# Antibody replacements against archaeal ribosomal protein L29

The target was 50S ribosomal protein L29 from a Candidatus Aenigmatarchaeota archaeon.

Target sequence: MLKDINDIKDTYNKIRQIESKLHKVKTLHSLGKLGIKETKSELLSLEGELNVLIKELPATERHYYYYKRLYGHPVKPAGKVHRSANR

Starting antibody Fv, numbered sequentially along each chain (H: heavy, L: light; target residues have no prefix): VH: EVQLVESGGALVQPGRSLRLSCAASGFTLSRSFMHWVRQAPGKGLEWVSGIYPDPDDKGYADSVKGRFTISRDNAKNSLYLQVNSLRAEDTALYYCVKFPNPFPPPRNPEDLKTYWGQGTLVTVSS VL: DIVMTQFPLSLPVTPGEPASISCRSSQSVLGSFGGYALDWYLQKPGQSPQLLIYLASKRHSGVPDRFSGSGSGTDFTLKISRVEAEDVGVYYCMQHFDDPTFGQGTRLEIK

Predicted complex (target, then binder):
């Protein structure tokens, strides 16, 4: 079932929270404060949660995340002002 | 040169199953949003199923949920549709399709292109 | 599912005259990155469908400039400024904001 705009915004907020947690896990590992086994386990869990949230989005919104996974950060649309991709 | 070539359509009795195939050449299927669209004789276009770059991300029209299964074999660059429990209303020409994907603006111009196969005919008759 | 409703379903046109086809979606098809996920296809007799317009208003490569698309919100229009005999066929709008759905089709005929 398709969500209204507020539901989509809520899903994006949850995604940003997961992405923030992913960044924190990677940072702790690079600082030597989280071991390799714990890092792999946490990333796998967080990536699983992220995939569930991405699949809650309409197909067009999911295109951004799948494109990002394939090609890295997308080029912004010419002539339109739009929300930037996560960086 | 890009080609989508469908196969596997046949004349079958109700309740039977078929596996439709789509062989792609000239582009990489796994990076594309791929779809099956059908057209009953003399009728309009009906989206049936889609599979996205994440292969666990699949969609189905309500009329085929539970009976049809879309899949992709990346090594063979091929798309499949398993069609089970066929009914008379499933009689149609089945197209393998890539729609243009302008979201977000792509680095690869291929993503803006569209491709349709010639279709493979499924006839379900008692 | 997003329901796409086309009007009219049958469109007889005198050659050289304009034609207009309407398409309404049951909800917004505007992507958060801009642009409407709304395509127009033409299926000529005996052929596979061919793309005319994407993003509601952008002509696909090789499509004559007599074809134009417009619209906003949930209401979209395909216009042909001067109909030619080769334009005969069935026109479909299609949304891909979510799982794709097609309109019922508009049969354009020369009268």
């Amino acid at each position: 079932m398709l969500k209204d705009i507020n539901d989509i915004k809520d899903t994006y907020n949850k995604i940003r929270q997961i992405e923030s947690k992913l960044h924190k896990v990677k940072t702790l590992h690079s600082l030597g404060k989280l071991g390799i086994k714990e890092t792999k386990s946490e990333l796998l869990s967080l990536e699983g949660e992220l995939n569930v949230l991405i699949k809650e989005l309409p197909a067009t919104e999911r295109h951004y995340y799948y494109y990002k996974r394939l090609y890295g950060h997308p080029v912004k649309p010419a002539g339109k002002v739009h929300r930037s991709a996560n960086r | 040169e890009v080609q989508l070539v469908e196969s596997g359509g046949a004349l079958v009795q109700p309740g039977r199953s078929l596996r439709l195939s789509c062989a792609a050449s000239g582009f990489t299927l796994s990076r594309s949003f791929m779809h099956w669209v059908r057209q009953a004789p003399g009728k309009g276009l009906e989206w049936v199923s889609g599979i996205y770059p994440d292969p666990d991300d699949k969609g189905y029209a309500d009329s085929v949920k539970g009976r049809f299964t879309i899949s992709r074999d990346n090594a063979k660059n091929s798309l499949y549709l398993q069609v089970n429990s066929l009914r008379a209303e499933d009689t149609a020409l089945y197209y393998c399709v890539k729609f243009p994907n302008p979201f977000p603006p792509p680095r690869n111009p291929e993503d803006l292109k569209t491709y349709w196969g010639q279709g493979t005919l499924v006839t379900v008759s008692s | 599912d997003i329901v796409m409703t086309q009007f009219p379903l049958s469109l007889p046109v005198t050659p050289g005259e304009p034609a207009s086809i309407s398409c309404r979606s049951s909800q917004s098809v505007l992507g958060s990155f801009g642009g409407y996920a709304l395509d127009w296809y033409l299926q000529k007799p005996g052929q596979s469908p061919q793309l005319l317009i994407y993003l509601a208003s952008k002509r696909h490569s090789g499509v004559p400039d007599r074809f134009s698309g417009s619209g906003s919100g949930t209401d979209f229009t395909l216009k042909i400024s001067r109909v030619e005999a080769e334009d005969v066929g069935v026109y479909y709008c299609m949304q891909h904001f979510d799982d794709p759905t097609f309109g019922q089709g508009t049969r354009l005929e020369i009268k």

All structures and binding changes described here were predicted by computation, and none was measured.

## Step 1: H:D57R + H:P104I + H:D111Y

This combination was predicted to diminish binding sharply relative to the start. H:Asp57 in CDR-H2 had formed a salt bridge with Arg62, hydrogen-bonded to Tyr66 and rested against Lys55. In CDR-H3, H:Pro104 had contacted Tyr64, Tyr67 and Pro74, while H:Asp111 only grazed Tyr67 and Tyr71.

The variant could not be placed reliably on the target. An arginine facing Lys55 and Arg62 plausibly turned attraction into repulsion, though the other replacements may have contributed.

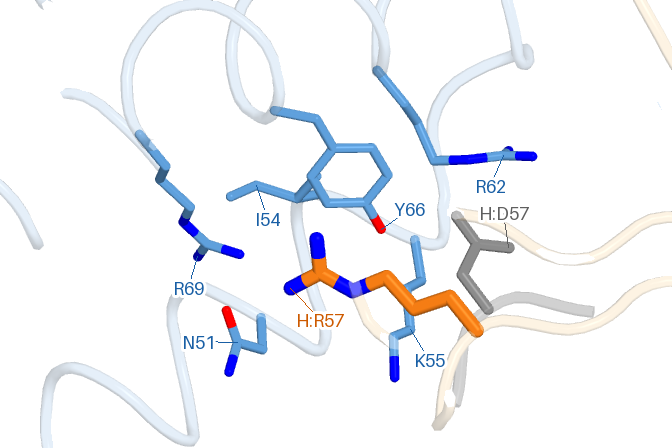
H:D57R overlaid on the earlier pose near Lys55, Arg62 and Tyr66, with the old side chain gray, the new one orange and target residues blue. In every panel, a dashed line is a polar contact in that particular model; the text counts only contacts that most of the models share.

## Step 2: H:P105E + L:F33L + L:F97R

These replacements gave a predicted gain, and all three entered the best design so far. In CDR-L3, L:Arg97 gave up the phenylalanine's contact with Leu2 but added a salt bridge to Glu61, keeping the Pro58 contact and backbone hydrogen bonds to Ala59 and Thr60. L:Leu33 in CDR-L1 still lay against Tyr64, and H:Glu105 in CDR-H3 traded contact with Pro77 for a light touch on Tyr67.

The antibody also shifted, and H:Asp54 lost its salt bridge to Lys55. Pairing a positive charge with Glu61 is an attractive explanation, but this step did not isolate it.

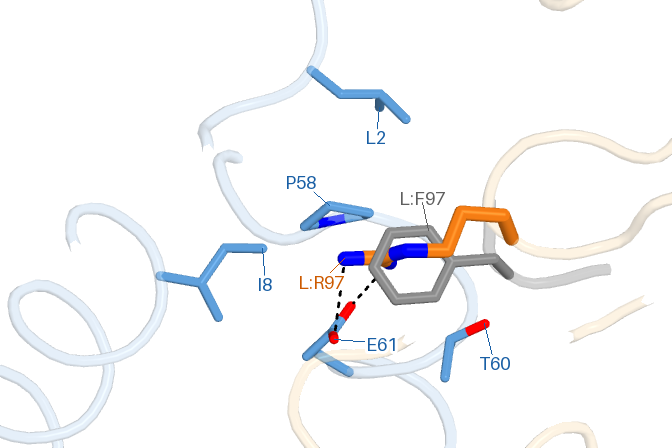
L:F97R with Leu2, Pro58, Thr60 and Glu61.

## Step 3: L:L30T + L:R97S

A large predicted loss followed this pair. L:Leu30 in CDR-L1 had contacted Ile5, and L:Arg97 had paired with Glu61. No dependable binding arrangement emerged, possibly because the short polar side chains sacrificed both a hydrophobic contact and a salt bridge.

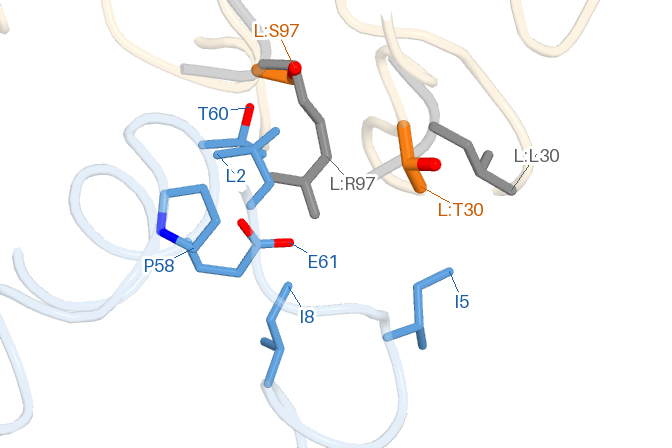
L:R97S and L:L30T overlaid on the earlier pose near Ile5, Pro58 and Glu61.

## Step 4: H:P53A + H:R107K + L:Q27R

Together, these were predicted to diminish binding greatly. In CDR-H2, H:Ala53 kept proline's contact with Tyr66 but lost Leu70. H:Lys107 in CDR-H3 retained the Tyr67 interactions and added Pro74 and a hydrogen bond to the Tyr71 backbone. L:Arg27 in CDR-L1 bonded to the backbone of Leu2, which glutamine had only brushed.

Elsewhere, H:Tyr52 lost His63 and the hydrogen bonds to Thr60 rearranged. Poorer packing by CDR-H2 may have outweighed the added contacts.

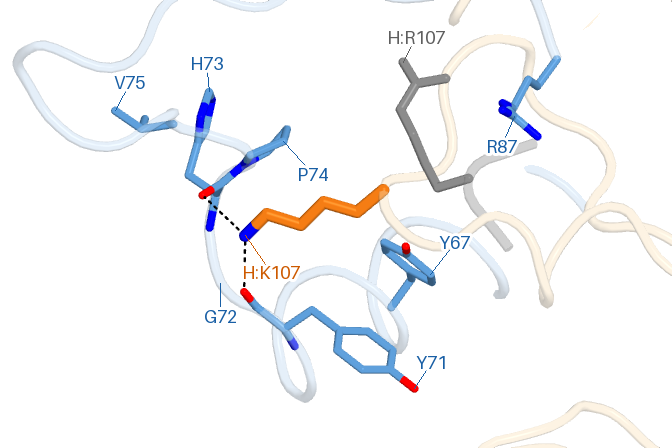
H:R107K with Tyr67, Tyr71, His73 and Pro74.

## Step 5: H:D54E + H:D57V + L:S32I

The result was a large predicted loss. Both CDR-H2 aspartates had contacted Tyr66, with H:Asp57 also bridging to Arg62, and L:Ser32 in CDR-L1 had hydrogen-bonded to Glu61. The variant's position was uncertain, but valine and isoleucine side chains cannot make those polar bonds and may have left charged target residues without partners.

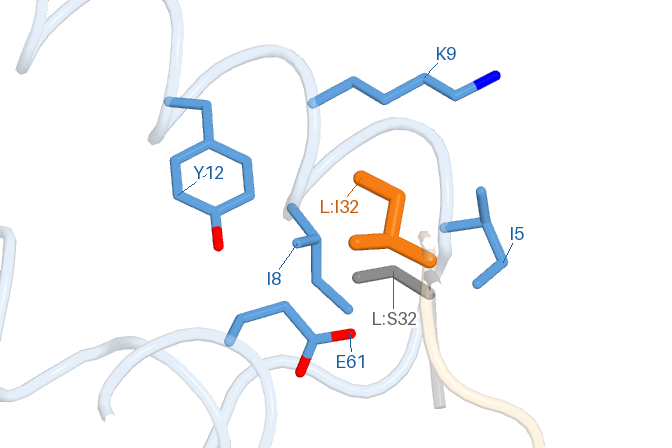
L:S32I with Ile5, Ile8, Tyr12 and Glu61.

## Step 6: H:R31S + H:D54S + L:R97W

This set was predicted to diminish binding substantially. L:Trp97 kept the backbone hydrogen bonds and reached Ile8, but forfeited the Glu61 salt bridge. H:Ser31 in CDR-H1 scarcely reached Leu70, where arginine had rested, while H:Ser54 still contacted Tyr66.

The antibody moved, and H:Pro53 also lost Leu70. The extra hydrophobic contact apparently could not compensate for the combined losses.

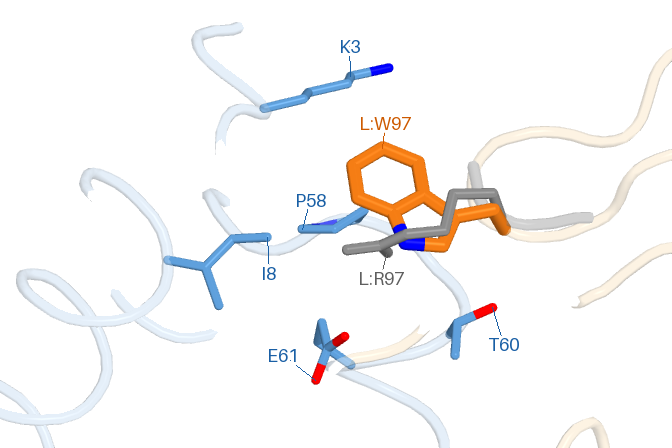
L:R97W with Ile8, Pro58 and Glu61, the earlier antibody overlaid on the new pose.

## Step 7: H:D54P + H:R107P

The two prolines brought a large predicted loss. H:Asp54 had lain against Tyr66, and H:Arg107 had contacted Tyr67 and bonded to it through its own backbone. No reliable complex was obtained. Proline restricts the backbone and lacks an amide hydrogen, so either loop may have been distorted.

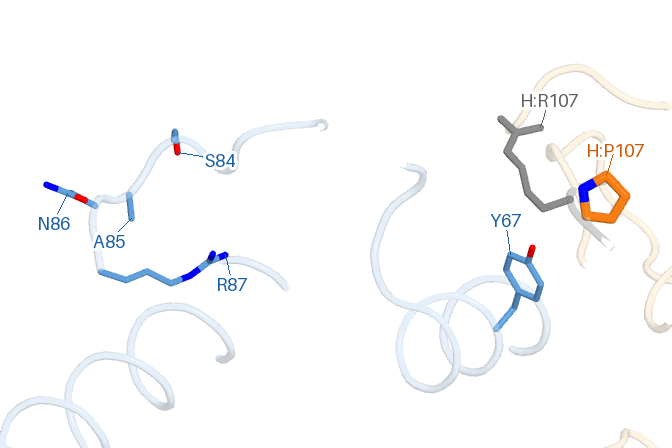
H:R107P with Tyr67, Asn86 and Arg87.

## Step 8: L:L33F + L:D99R

This pair was predicted to diminish binding. The restored L:Phe33 contacted Glu61 as well as Tyr64, and L:Arg99 in CDR-L3 merely grazed Ala59, as aspartate had. The contacts did not explain the loss.

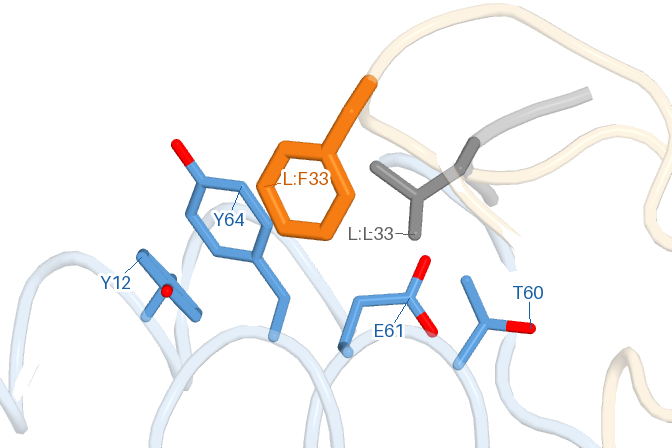
L:L33F with Glu61 and Tyr64.

## Step 9: H:Y52D + L:H96N

Here the predicted loss was large. H:Tyr52 in CDR-H2 had spanned Arg62, His63 and Tyr66, and the backbone of L:His96 in CDR-L3 had bonded to Thr60. The variant found no convincing placement. Aspartate might seem a good partner for Arg62, but it probably could not replace the ring's broad packing surface. The effect of L:H96N could not be separated.

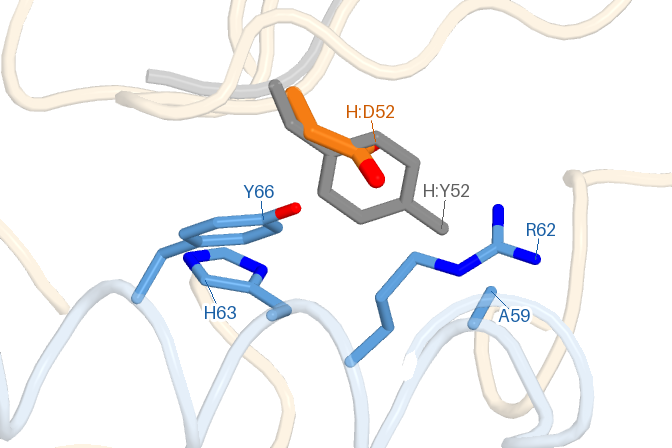
H:Y52D overlaid on the earlier pose near Arg62, His63 and Tyr66.

## Step 10: H:D54G

On its own, this replacement produced a predicted loss. Glycine hardly touched Tyr66, against which aspartate had packed. Although other contacts appeared, H:Pro53 lost Leu70 and hydrogen bonds to Tyr67 and Thr60 disappeared. Removing the side chain probably cost direct contact and may have loosened CDR-H2.

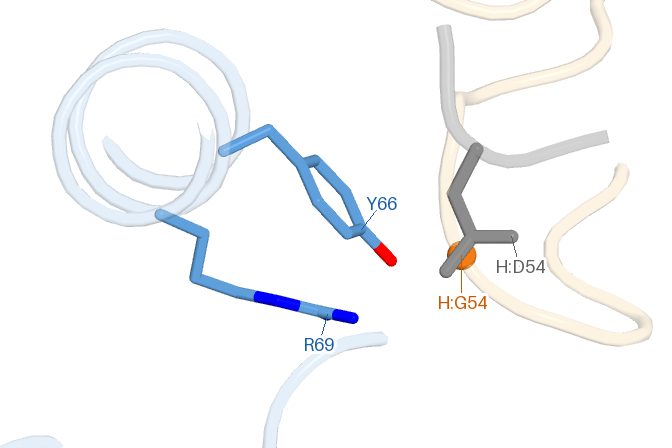
H:D54G with Tyr66 and Arg69.

## Step 11: H:D57Q + L:G31R

These two were predicted to diminish binding severely. H:Asp57 had bonded to Arg62 and Tyr66, while L:Gly31 in CDR-L1 sat just within reach of Ile5 and Glu61. The new contacts could not be established. Neutral glutamine cannot preserve a salt bridge, and arginine may have been too bulky for the glycine site.

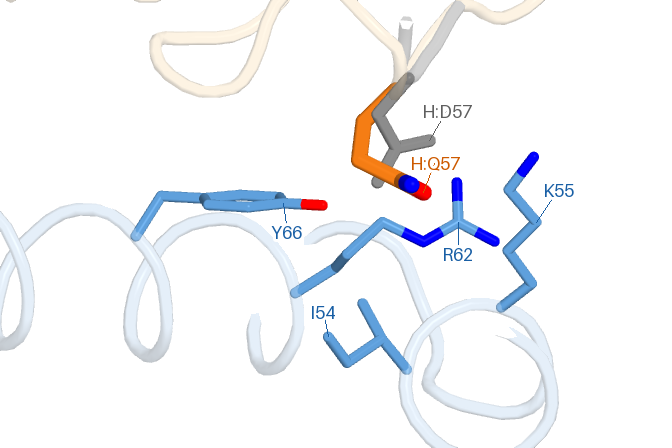
H:D57Q overlaid on the earlier pose near Lys55, Arg62 and Tyr66.

## Step 12: H:P53M

This replacement was predicted to boost binding and joined those from step 2 in the best design so far. Proline had contacted Tyr66 and Leu70; methionine kept both and added His63 and Tyr67. As the only replacement, it accounted for the gain, probably because its long, flexible, nonpolar side chain fitted among the rings on this helix face.

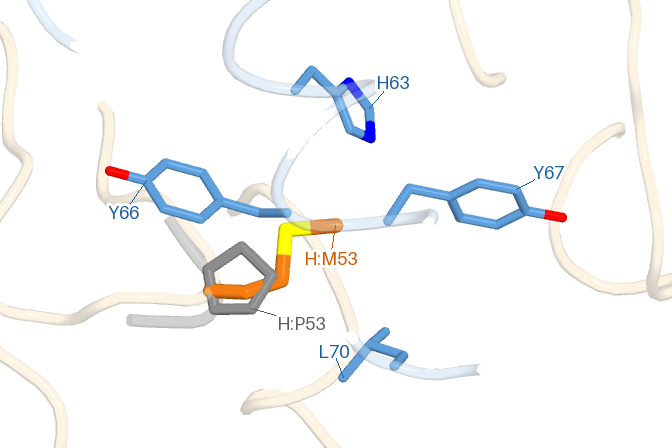
H:P53M with His63, Tyr66, Tyr67 and Leu70.

## Step 13: L:R97I

Isoleucine caused a large predicted loss. It packed against Thr60 and kept the bond between their backbones, but the Glu61 salt bridge and Pro58 contact vanished. H:Tyr52 also lost Arg62, His63 and Tyr66.

This isolated the value of L:Arg97. Designs with phenylalanine, serine or tryptophan there had also fared worse, consistent with its charge helping to anchor the antibody.

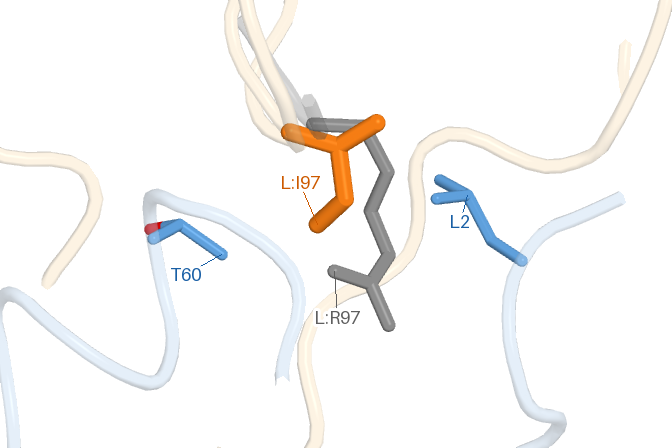
L:R97I with Leu2 and Thr60, the earlier antibody overlaid on the new pose.

## Step 14: H:N101Y + L:S32D + L:D99W

This trio was predicted to diminish binding steeply. H:Asn101 in CDR-H3 had hydrogen-bonded to His63 and L:Ser32 to Glu61, whereas L:Asp99 only skimmed Ala59. The modelled complex was too uncertain to read. Aspartate may have repelled Glu61, and tyrosine may have crowded His63.

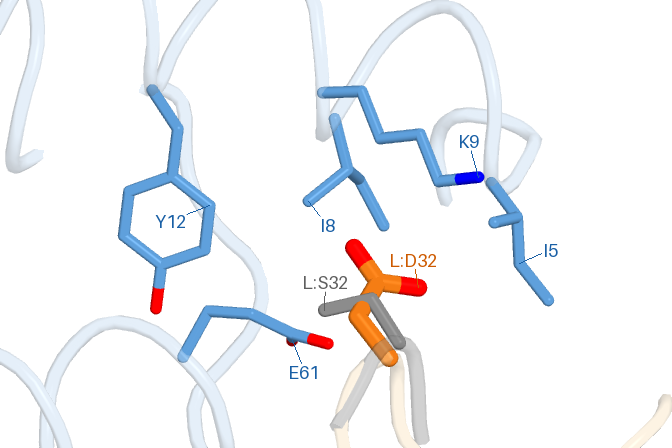
L:S32D overlaid on the earlier pose near Ile8, Tyr12 and Glu61.

## Step 15: H:F33V + H:Y52F

The pair was predicted to boost binding, and both were kept. H:Val33 in CDR-H1 maintained contact with His63. H:Phe52 retained Arg62, His63 and Tyr66 and added Ala59. Elsewhere, H:Asp57 gained packing against Arg62 and H:Arg107 bonded to the His73 backbone, while L:Ser32 lost Ile8.

A smaller neighbour and a ring without its hydroxyl may have fitted the helix more closely, but neither replacement was tested alone.

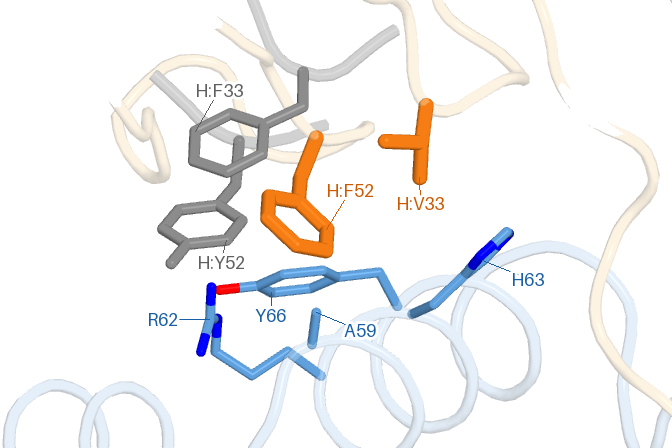
H:Y52F and H:F33V with Ala59, Arg62, His63 and Tyr66.

## The best design and what the target wants

The best design carried H:F33V + H:Y52F + H:P53M + H:P105E + L:F33L + L:F97R, with a large predicted gain over the start and a confidently modelled interface.

Final sequence: VH: EVQLVESGGALVQPGRSLRLSCAASGFTLSRSVMHWVRQAPGKGLEWVSGIFMDPDDKGYADSVKGRFTISRDNAKNSLYLQVNSLRAEDTALYYCVKFPNPFPEPRNPEDLKTYWGQGTLVTVSS VL: DIVMTQFPLSLPVTPGEPASISCRSSQSVLGSLGGYALDWYLQKPGQSPQLLIYLASKRHSGVPDRFSGSGSGTDFTLKISRVEAEDVGVYYCMQHRDDPTFGQGTRLEIK

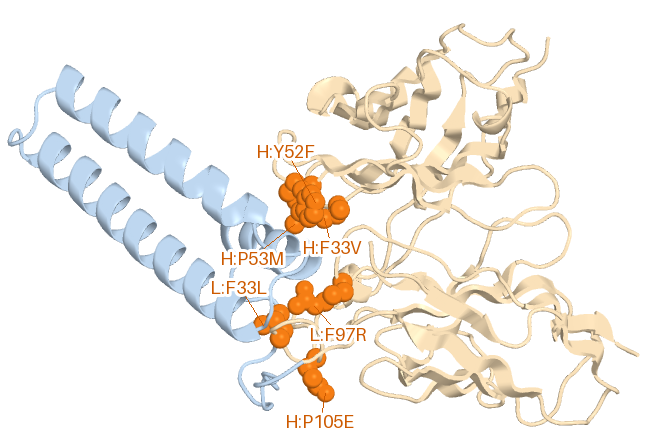
The final complex, with the target pale blue, the antibody pale orange and changed side chains as orange spheres.

The predictions favored nonpolar coverage of the helix face bearing His63, Tyr66, Tyr67 and Leu70, with an aromatic ring at H:52 and methionine at H:53. H:Phe103 and L:Leu33 extended that coverage to Tyr64.

Beside this patch, they favored complementary charges, with L:Arg97 facing Glu61 and H:Asp57 facing Arg62, and compact hydrogen-bonding residues, with L:Ser32 at Glu61 and H:Asn101 at His63. Single replacements supported H:Met53, L:Arg97 and aspartate over glycine at H:54; the other preferences rested on contacts and combined changes.

The predictions argued against removing those salt bridges, placing like charges together, shrinking the CDR-H2 side chains that covered the helix, or introducing glycine or proline at the heavy-chain loop contacts tested.